The target is a dihydrofolate reductase whose sequence comes from a viral metagenome, and the chain shown may be one domain of a larger protein. Enzymes of this family reduce dihydrofolate to tetrahydrofolate, a cofactor needed to make DNA building blocks.

Target sequence: MLHTKIRLEIEAIVAVDAENGIAKDGKIPWKSKTDMKFFREQTTGSIIIMGSTTLLSLPNALPLPNRLNIVVTRTPSKYTCYPKYSQLDNILFWAEDTLFKFLNNQDLNKNLIKTELENYNKIFVIGGQQIYELLLPFCSSIWVSKIKQDYNCDLQMTCLSNIKLDGKIYYEDEELQITQLALRY

The binder is a 71-residue helical miniprotein. Its second and third helices supply nearly all of the contacts.

Starting binder sequence: SEEKIQEELRKIMKEMAKDFAEIRKAGPDEFNKKLMKAMKKYKSLRKKSPEYFYEFLMELRKIINEYREAN

A model of the two together, with the target as the first chain:
């Protein structure tokens, strides 16, 4: 009998403006119902990984429902002492070393999550900029929702300008284009 | 000068190759530590040369994939 290792695919998902901008003054300056629907549909039933700044930008600074939220922080204890988080079963706060241990051997380290790894479809890296750069080496692909307007962002997804990959268009309309970029050797 | 910048980048790439070799040799207990150390050590390369920083990330990606296939 062969033991089959469980290893969830790791993908990044990001929304950018026409100039690969991701934020202005710490906030997303656009609102797209199409992008929000796509994001929800792709990430529901999955593990999502984010930085603490991204968590704090979510509605009411609460984890997204129907997903296991992993928040990367230098100070996990800062967040676990708050009642709003300590009573929730869909959020974890990890330092980078715990995260890397899990991502490099998910099957061996699946006890780091409280639920069964088999319950999840994938792992999505959802930002911000530092988390994308930290975790790009683990990703097999990047989903990019490109808003067709320039919102004069002060923070860019700079790794996108260096990626020389063919993308497959998943969806397009007059306001945005959604592409999957495969990261290959 | 541009010559100084290129010389500094060459020195960084040489040191990086040594660090990659050490990561590839690492056993399970040391792999994550060496990986994190390299990411921290070369973070500033992003400002000096975004192209070389991307190549650093892609080489790490290759190393990580090799590790995960072996484990």

The site on the target is a mixed surface. Its greasy part is formed by F100, L134, L136, P137 and F138. Around this lie acidic residues (E96, D97 and E133), basic ones (K5, R7, R74 and R184) and polar ones such as N104, T158 and N162. In the starting design, binder residues L35, M36 and M39 on helix 2 meet F100, while L57, L60, R61 and I64 on helix 3 gather around P137. Binder R46 pairs with target E133.

The structures here are modelled and so are the outcomes: wherever this text speaks of better or worse binding, it reports a computed expectation, not a measurement.

## L57→T/E69→Y

Two mutations on helix 3 are made together. Binder L57 packs against target P137, in the greasy part of the site. Binder E69, near the end of the helix, forms a salt bridge with target R7.

The double mutant is predicted to bind the target far less well, and the starting design remains the best design so far. T57 still reaches P137 and also touches L136, but Y69 has no steady partner on the target. A likely reason is the loss of the charge pairing with R7, together with a smaller, more polar side chain against proline. The pair does not show which change matters more.

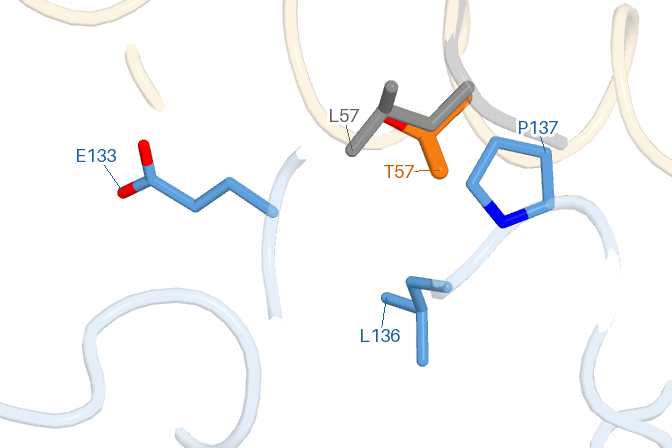
Close-up of L57→T near target residues E133, L136 and P137, with the old side chain in gray, the new one orange and the target's residues blue. The close-ups each come from a single predicted structure, whose polar contacts are dashed; a bond that most other predictions lack is treated as absent in the text.

## L57→V

Here position 57 changes alone. The leucine packs on target P137, and valine is also hydrophobic but shorter.

Set against the best design so far, the predicted affinity of the L57→V variant comes out far behind, so L57 stays. V57 touches both L136 and P137, yet its neighbor on the binder, M58, loses its own packing on L136. The probable lesson is that hydrophobic character alone is not enough at this position: valine is smaller than leucine, and the contact it gains on L136 seems to come at M58's expense.

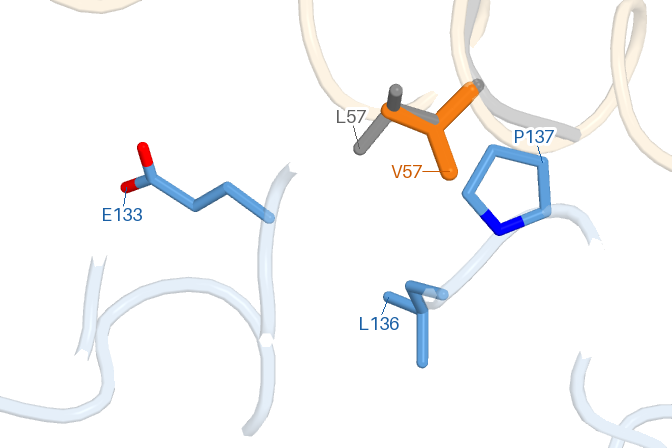
Close-up of L57→V beside target residues E133, L136 and P137.

## F31→K/R68→K

This design places a lysine on each of two helices. Binder F31, on helix 2, packs on target N104. Binder R68, on helix 3, also packs on N104, and its backbone hydrogen-bonds to target R7. Its positive side chain sits close to R7, which is positive too.

In this variant the modelled interaction with the target is greatly weakened, and neither mutation is kept. K31 hardly meets N104. K68 keeps the backbone hydrogen bond to R7 and now packs against that residue, while R61 elsewhere on the binder loses its hydrogen bond to the backbone of L183. Lysine probably solves nothing at position 68, since it leaves a positive charge beside R7. How much of the loss belongs to position 31 remains open.

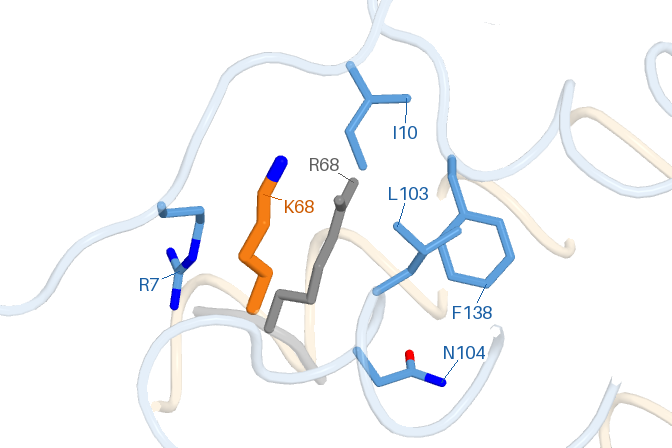
Close-up of R68→K with target residues R7, I10, L103, N104 and F138.

## F53→T

Binder F53, on helix 3, lays its aromatic ring against target E133, the same residue that R46 pairs with. Threonine is much smaller and more polar.

With F53→T, affinity for the target is predicted to decrease, and the phenylalanine is retained. T53 has no steady contact with the target, and M58 again loses its packing on L136. The simplest inference is that threonine is too small to replace the surface that phenylalanine offers to E133.

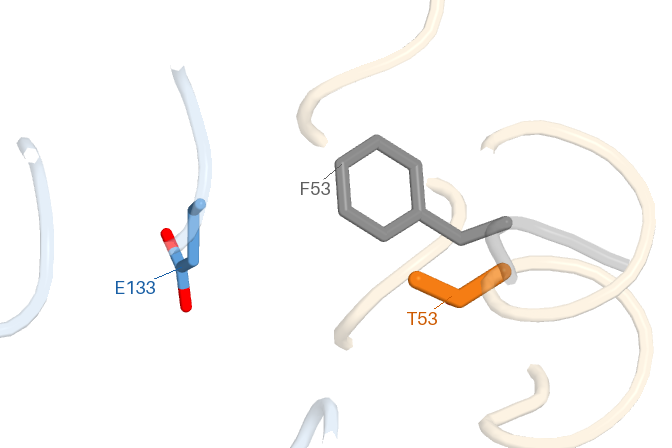
Close-up of F53→T and target residue E133.

## R68→Q

Position 68 is revisited, this time alone. The arginine packs on target N104 and has a backbone hydrogen bond to R7, with its charge held near that of R7. Glutamine is polar but neutral.

For the R68→Q mutant, target binding is predicted to be enhanced, and this becomes the best design so far. Q68 still packs on N104, and its side chain now hydrogen-bonds to the backbone of L103. The backbone hydrogen bond to R7 is no longer seen. Removing a positive charge from beside R7 probably helps, and glutamine can still make polar contacts there.

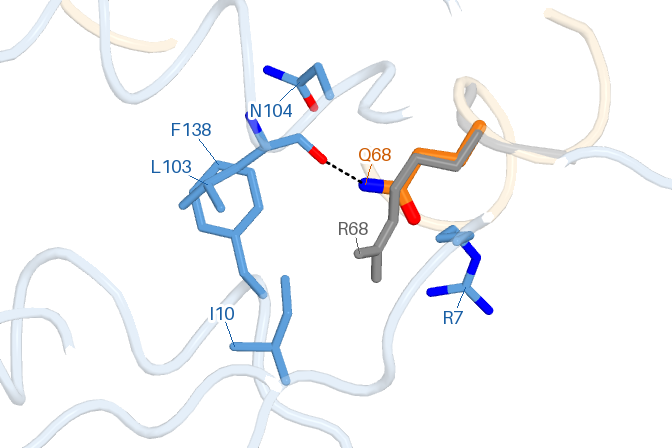
Close-up of R68→Q with target residues R7, I10, L103, N104 and F138.

## F31→V/R46→E

Both mutations fall on helix 2. Binder F31 packs on target N104, and binder R46 forms a salt bridge with target E133. Glutamate reverses the charge at position 46.

The predicted affinity of this variant, measured against the best design so far, falls far behind, and the design is set aside. V31 finds no steady contact. E46 picks up a hydrogen bond to T158 but now sits near E133 with the same negative charge, and K62 loses its packing on Y185. Repulsion in place of a salt bridge is a plausible main cause, though the change at position 31 may contribute.

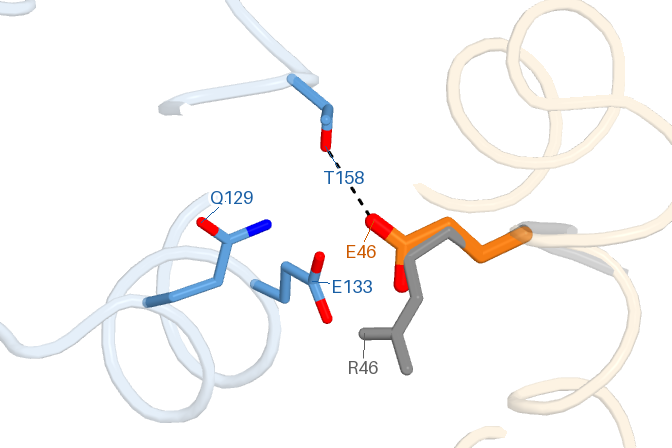
Close-up of R46→E with target residues Q129, E133 and T158.

## F31→L/F53→Y

Two phenylalanines change together. Binder F31 packs on target N104, and binder F53 packs on target E133. Leucine keeps position 31 hydrophobic without the ring, while tyrosine keeps the ring at position 53 and adds a hydroxyl.

The interaction with the target is expected to be much weaker in this variant, so both phenylalanines stay. L31 only grazes N104, and Y53 only grazes E133. Both old contacts fade, which fits the outcome, but the design cannot apportion the loss between them.

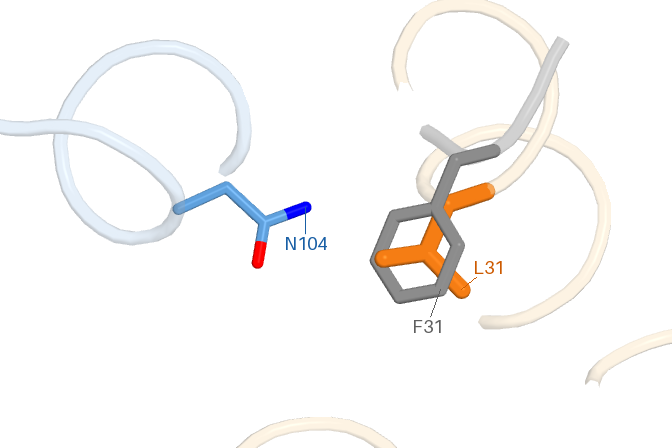
Close-up of F31→L and target residue N104.

## L35→Y/L57→E

Each helix now loses a leucine from the greasy part of the interface. Binder L35 packs on target F100, and binder L57 packs on target P137. Tyrosine is larger and carries a hydroxyl; glutamate brings a negative charge.

With both mutations in place, affinity for the target will probably drop sharply, and the best design so far is unchanged. Neither new side chain can be placed reliably in the model, so their contacts cannot be read. Still, a charged group is a poor chemical match for the nonpolar surface around P137, and that may account for part of the loss.

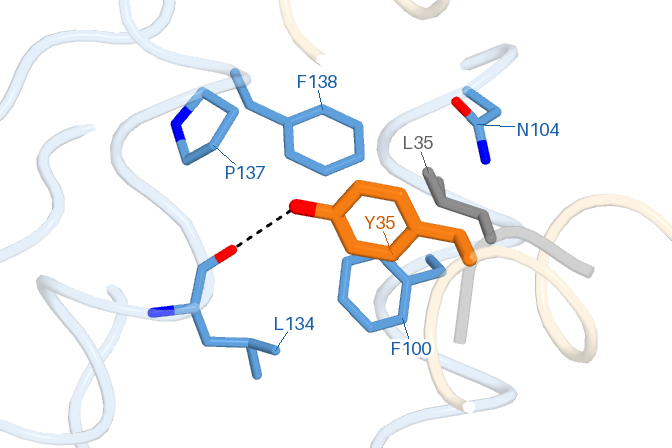
Close-up of L35→Y with target residues F100, N104, L134, P137 and F138.

## M39→Q

Binder M39, on helix 2, packs on target F100 and P137. Glutamine is of similar length but polar.

The M39→Q mutant is predicted to bind about as well as before. The mutation is not carried forward. Q39 keeps its packing on F100 and gains a side-chain hydrogen bond to the backbone of L134, but gives up P137. One polar contact gained for one greasy contact lost is a reasonable explanation for the even result.

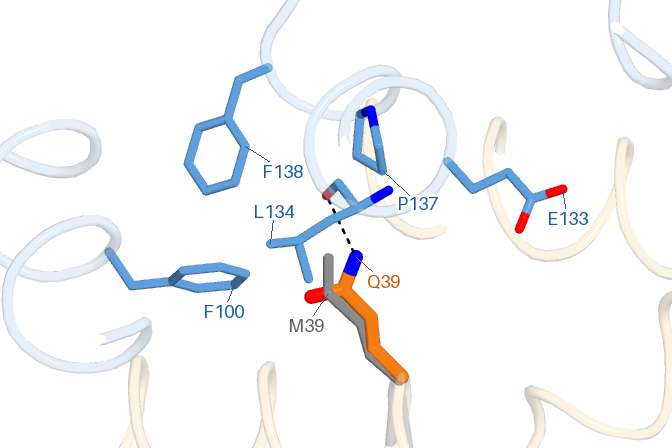
Close-up of M39→Q with target residues F100, E133, L134, P137 and F138.

## M36→L/K40→R

Two neighboring positions on helix 2 change. Binder M36 packs on target E96, D97 and F100. Binder K40 has no steady contact with the target.

The affinity of this variant is predicted to come out ahead of the best design so far, and both mutations are carried forward. L36 touches the same three residues as the methionine did. R40 forms a salt bridge with E96, although it also lies near the like charge of R74. Q68 gains a hydrogen bond to N104, while F31 loses its packing there. The new salt bridge is the likeliest source of the gain, but the two mutations are not tested apart.

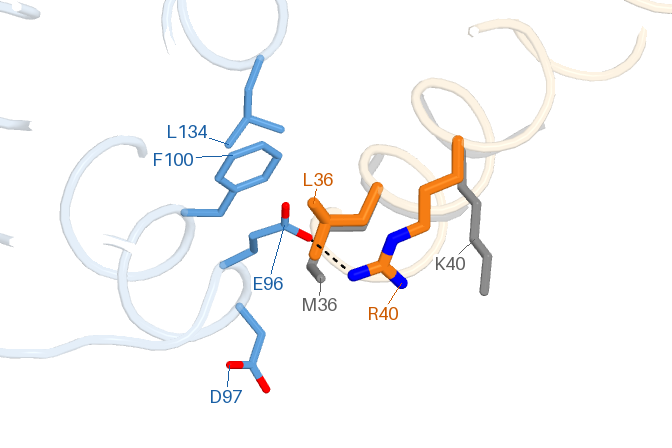
Close-up of M36→L and K40→R with target residues E96, D97, F100 and L134.

## L35→Y/R40→H

Binder L35 packs on target F100. Binder R40, newly introduced, holds its salt bridge with target E96 while lying close to R74.

In this variant the interaction with the target is predicted to be weakened, and L35 and R40 both stay. Y35 packs on F100 and reaches F138, and H40 makes a hydrogen bond to E96. Elsewhere, however, M39 loses both F100 and P137, Q68 loses its hydrogen bond to N104, and K43 comes close to the like charge of R74. The bulkier tyrosine may displace M39, but the share of each mutation is unresolved.

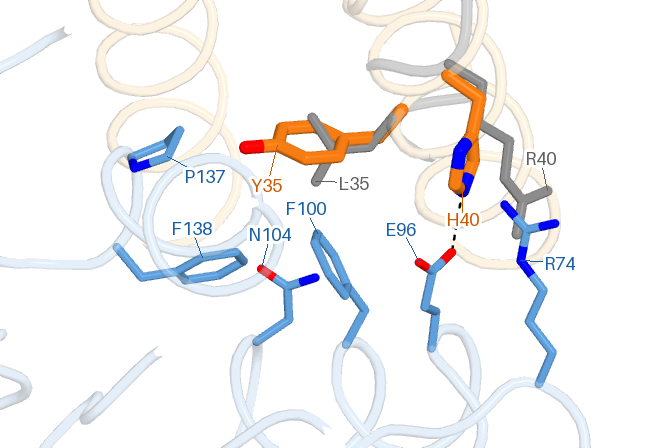
Close-up of L35→Y and R40→H with target residues R74, E96, F100, N104, P137 and F138.

## L60→I

Binder L60, on helix 3, packs on target P137. Isoleucine has the same size and the same greasy character, with a different branching.

With L60→I, affinity for the target will probably stay where it is, and the leucine is kept. I60 packs on P137 just as L60 does. Two side chains so alike in size and polarity can plausibly serve equally well here.

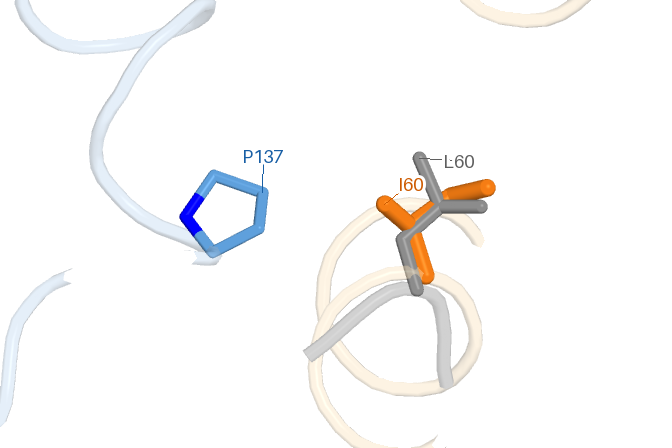
Close-up of L60→I and target residue P137.

## K43→R/N65→I

These two positions lie at the margin of the interface. Binder K43, on helix 2, only brushes target Q130, and binder N65, on helix 3, only brushes target Y185.

For this double mutant, target binding is predicted to be enhanced, and it becomes the best design so far. Neither R43 nor I65 has a steady contact with the target. The contacts therefore do not explain the gain, nor do they show which mutation brings it.

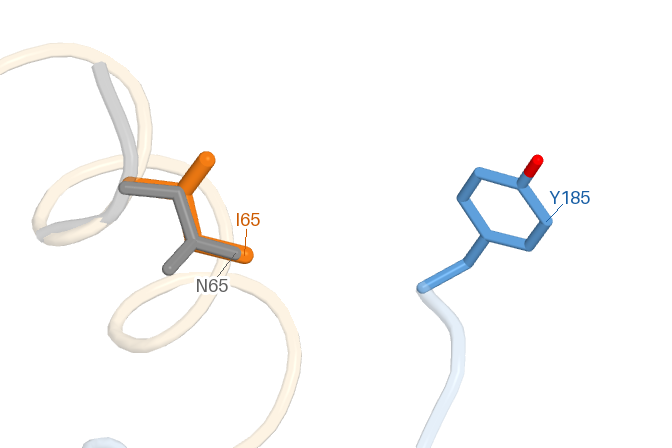
Close-up of N65→I and target residue Y185.

## Y42→Q/F53→R

Binder Y42, on helix 2, has no steady contact with the target. Binder F53 packs on target E133. Arginine would bring a positive charge close to that acidic residue.

Against the best design so far, this variant's predicted affinity lags far behind, and neither mutation is adopted. Q42 makes only a fleeting contact with E133. R53 packs on N162 instead of E133, so the opposite charges do not pair. L57 gains L136 while M58 loses it. Losing the phenylalanine's contact with E133 is a likely factor, though the effect of Y42→Q is not separated.

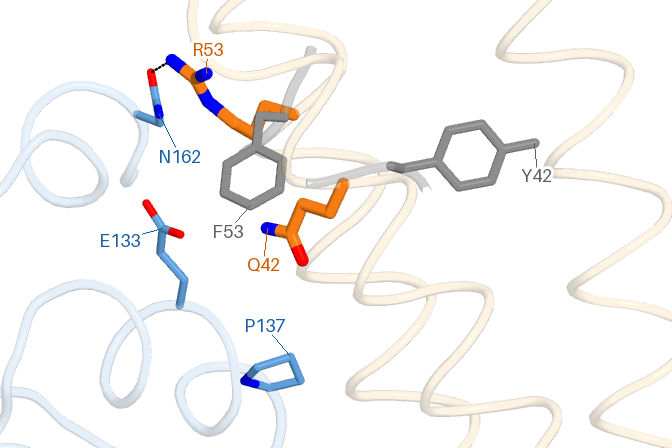
Close-up of F53→R and Y42→Q with target residues E133, P137 and N162.

## R46→K/L57→V

Binder R46 packs on target E133 and forms a salt bridge with it. Binder L57 packs on target P137. Lysine preserves the positive charge, and valine returns at position 57.

The interaction with the target is predicted to be weaker in this variant, and the best design so far stands. K46 keeps both the packing and the salt bridge. V57 touches L136 and P137, but M58 again loses L136, and F53 loses E133. The shorter valine is the more likely culprit, given its poor showing alone, although a cost from lysine cannot be excluded.

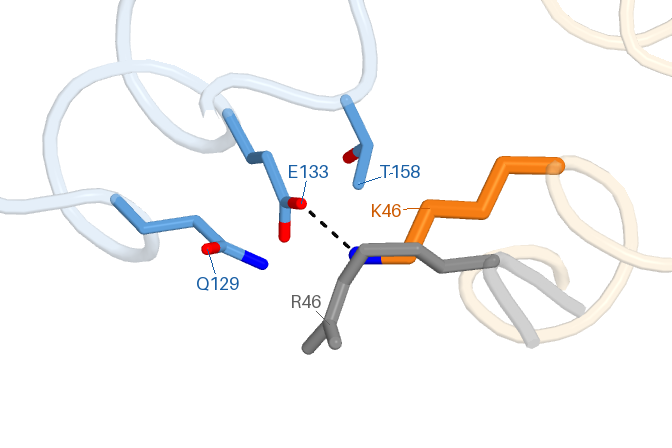
Close-up of R46→K with target residues Q129, E133 and T158.

## The final design

The overall best is the design that carries R68→Q, M36→L/K40→R and K43→R/N65→I. Its predicted binding is far better than that of the starting design, and its modelled interface is confident.

Final binder sequence: SEEKIQEELRKIMKEMAKDFAEIRKAGPDEFNKKLLKAMRKYRSLRKKSPEYFYEFLMELRKIIIEYQEAN

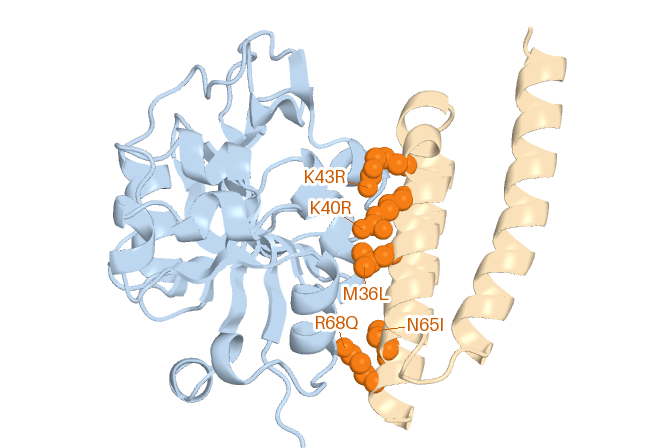
The whole final complex, with the target in pale blue, the binder in pale orange and the side chains that differ from the starting design as orange spheres.

## What this target wants from a binder

The predictions favor a greasy core on the binder, set against target F100, L136 and P137. Position 57 is the most demanding: leucine is preferred, and even valine alone is costly. Position 60 accepts leucine or isoleucine, and position 39 tolerates methionine or glutamine. Leucine at 35 is the safer choice, since both designs with tyrosine there do worse, though each carries a second mutation.

Around this core, charge should complement the target. A positive residue at 46 suits E133, and the one design with glutamate there fares badly. Arginine at 40 can pair with E96, in a design predicted to improve. Near R7, a neutral, polar glutamine at 68 is favored over arginine.

Phenylalanine at 53 is worth keeping: threonine alone weakens the prediction, and the designs with tyrosine or arginine also lose ground. The case for phenylalanine at 31 is less certain, because every replacement is tested alongside another mutation and its contact with N104 disappears in a design that improves.

What to avoid, then, is a shortened or charged side chain against P137, a negative charge facing E133, and a positive side chain crowding R7. The gain from K43→R/N65→I is a reminder that visible contacts do not account for everything.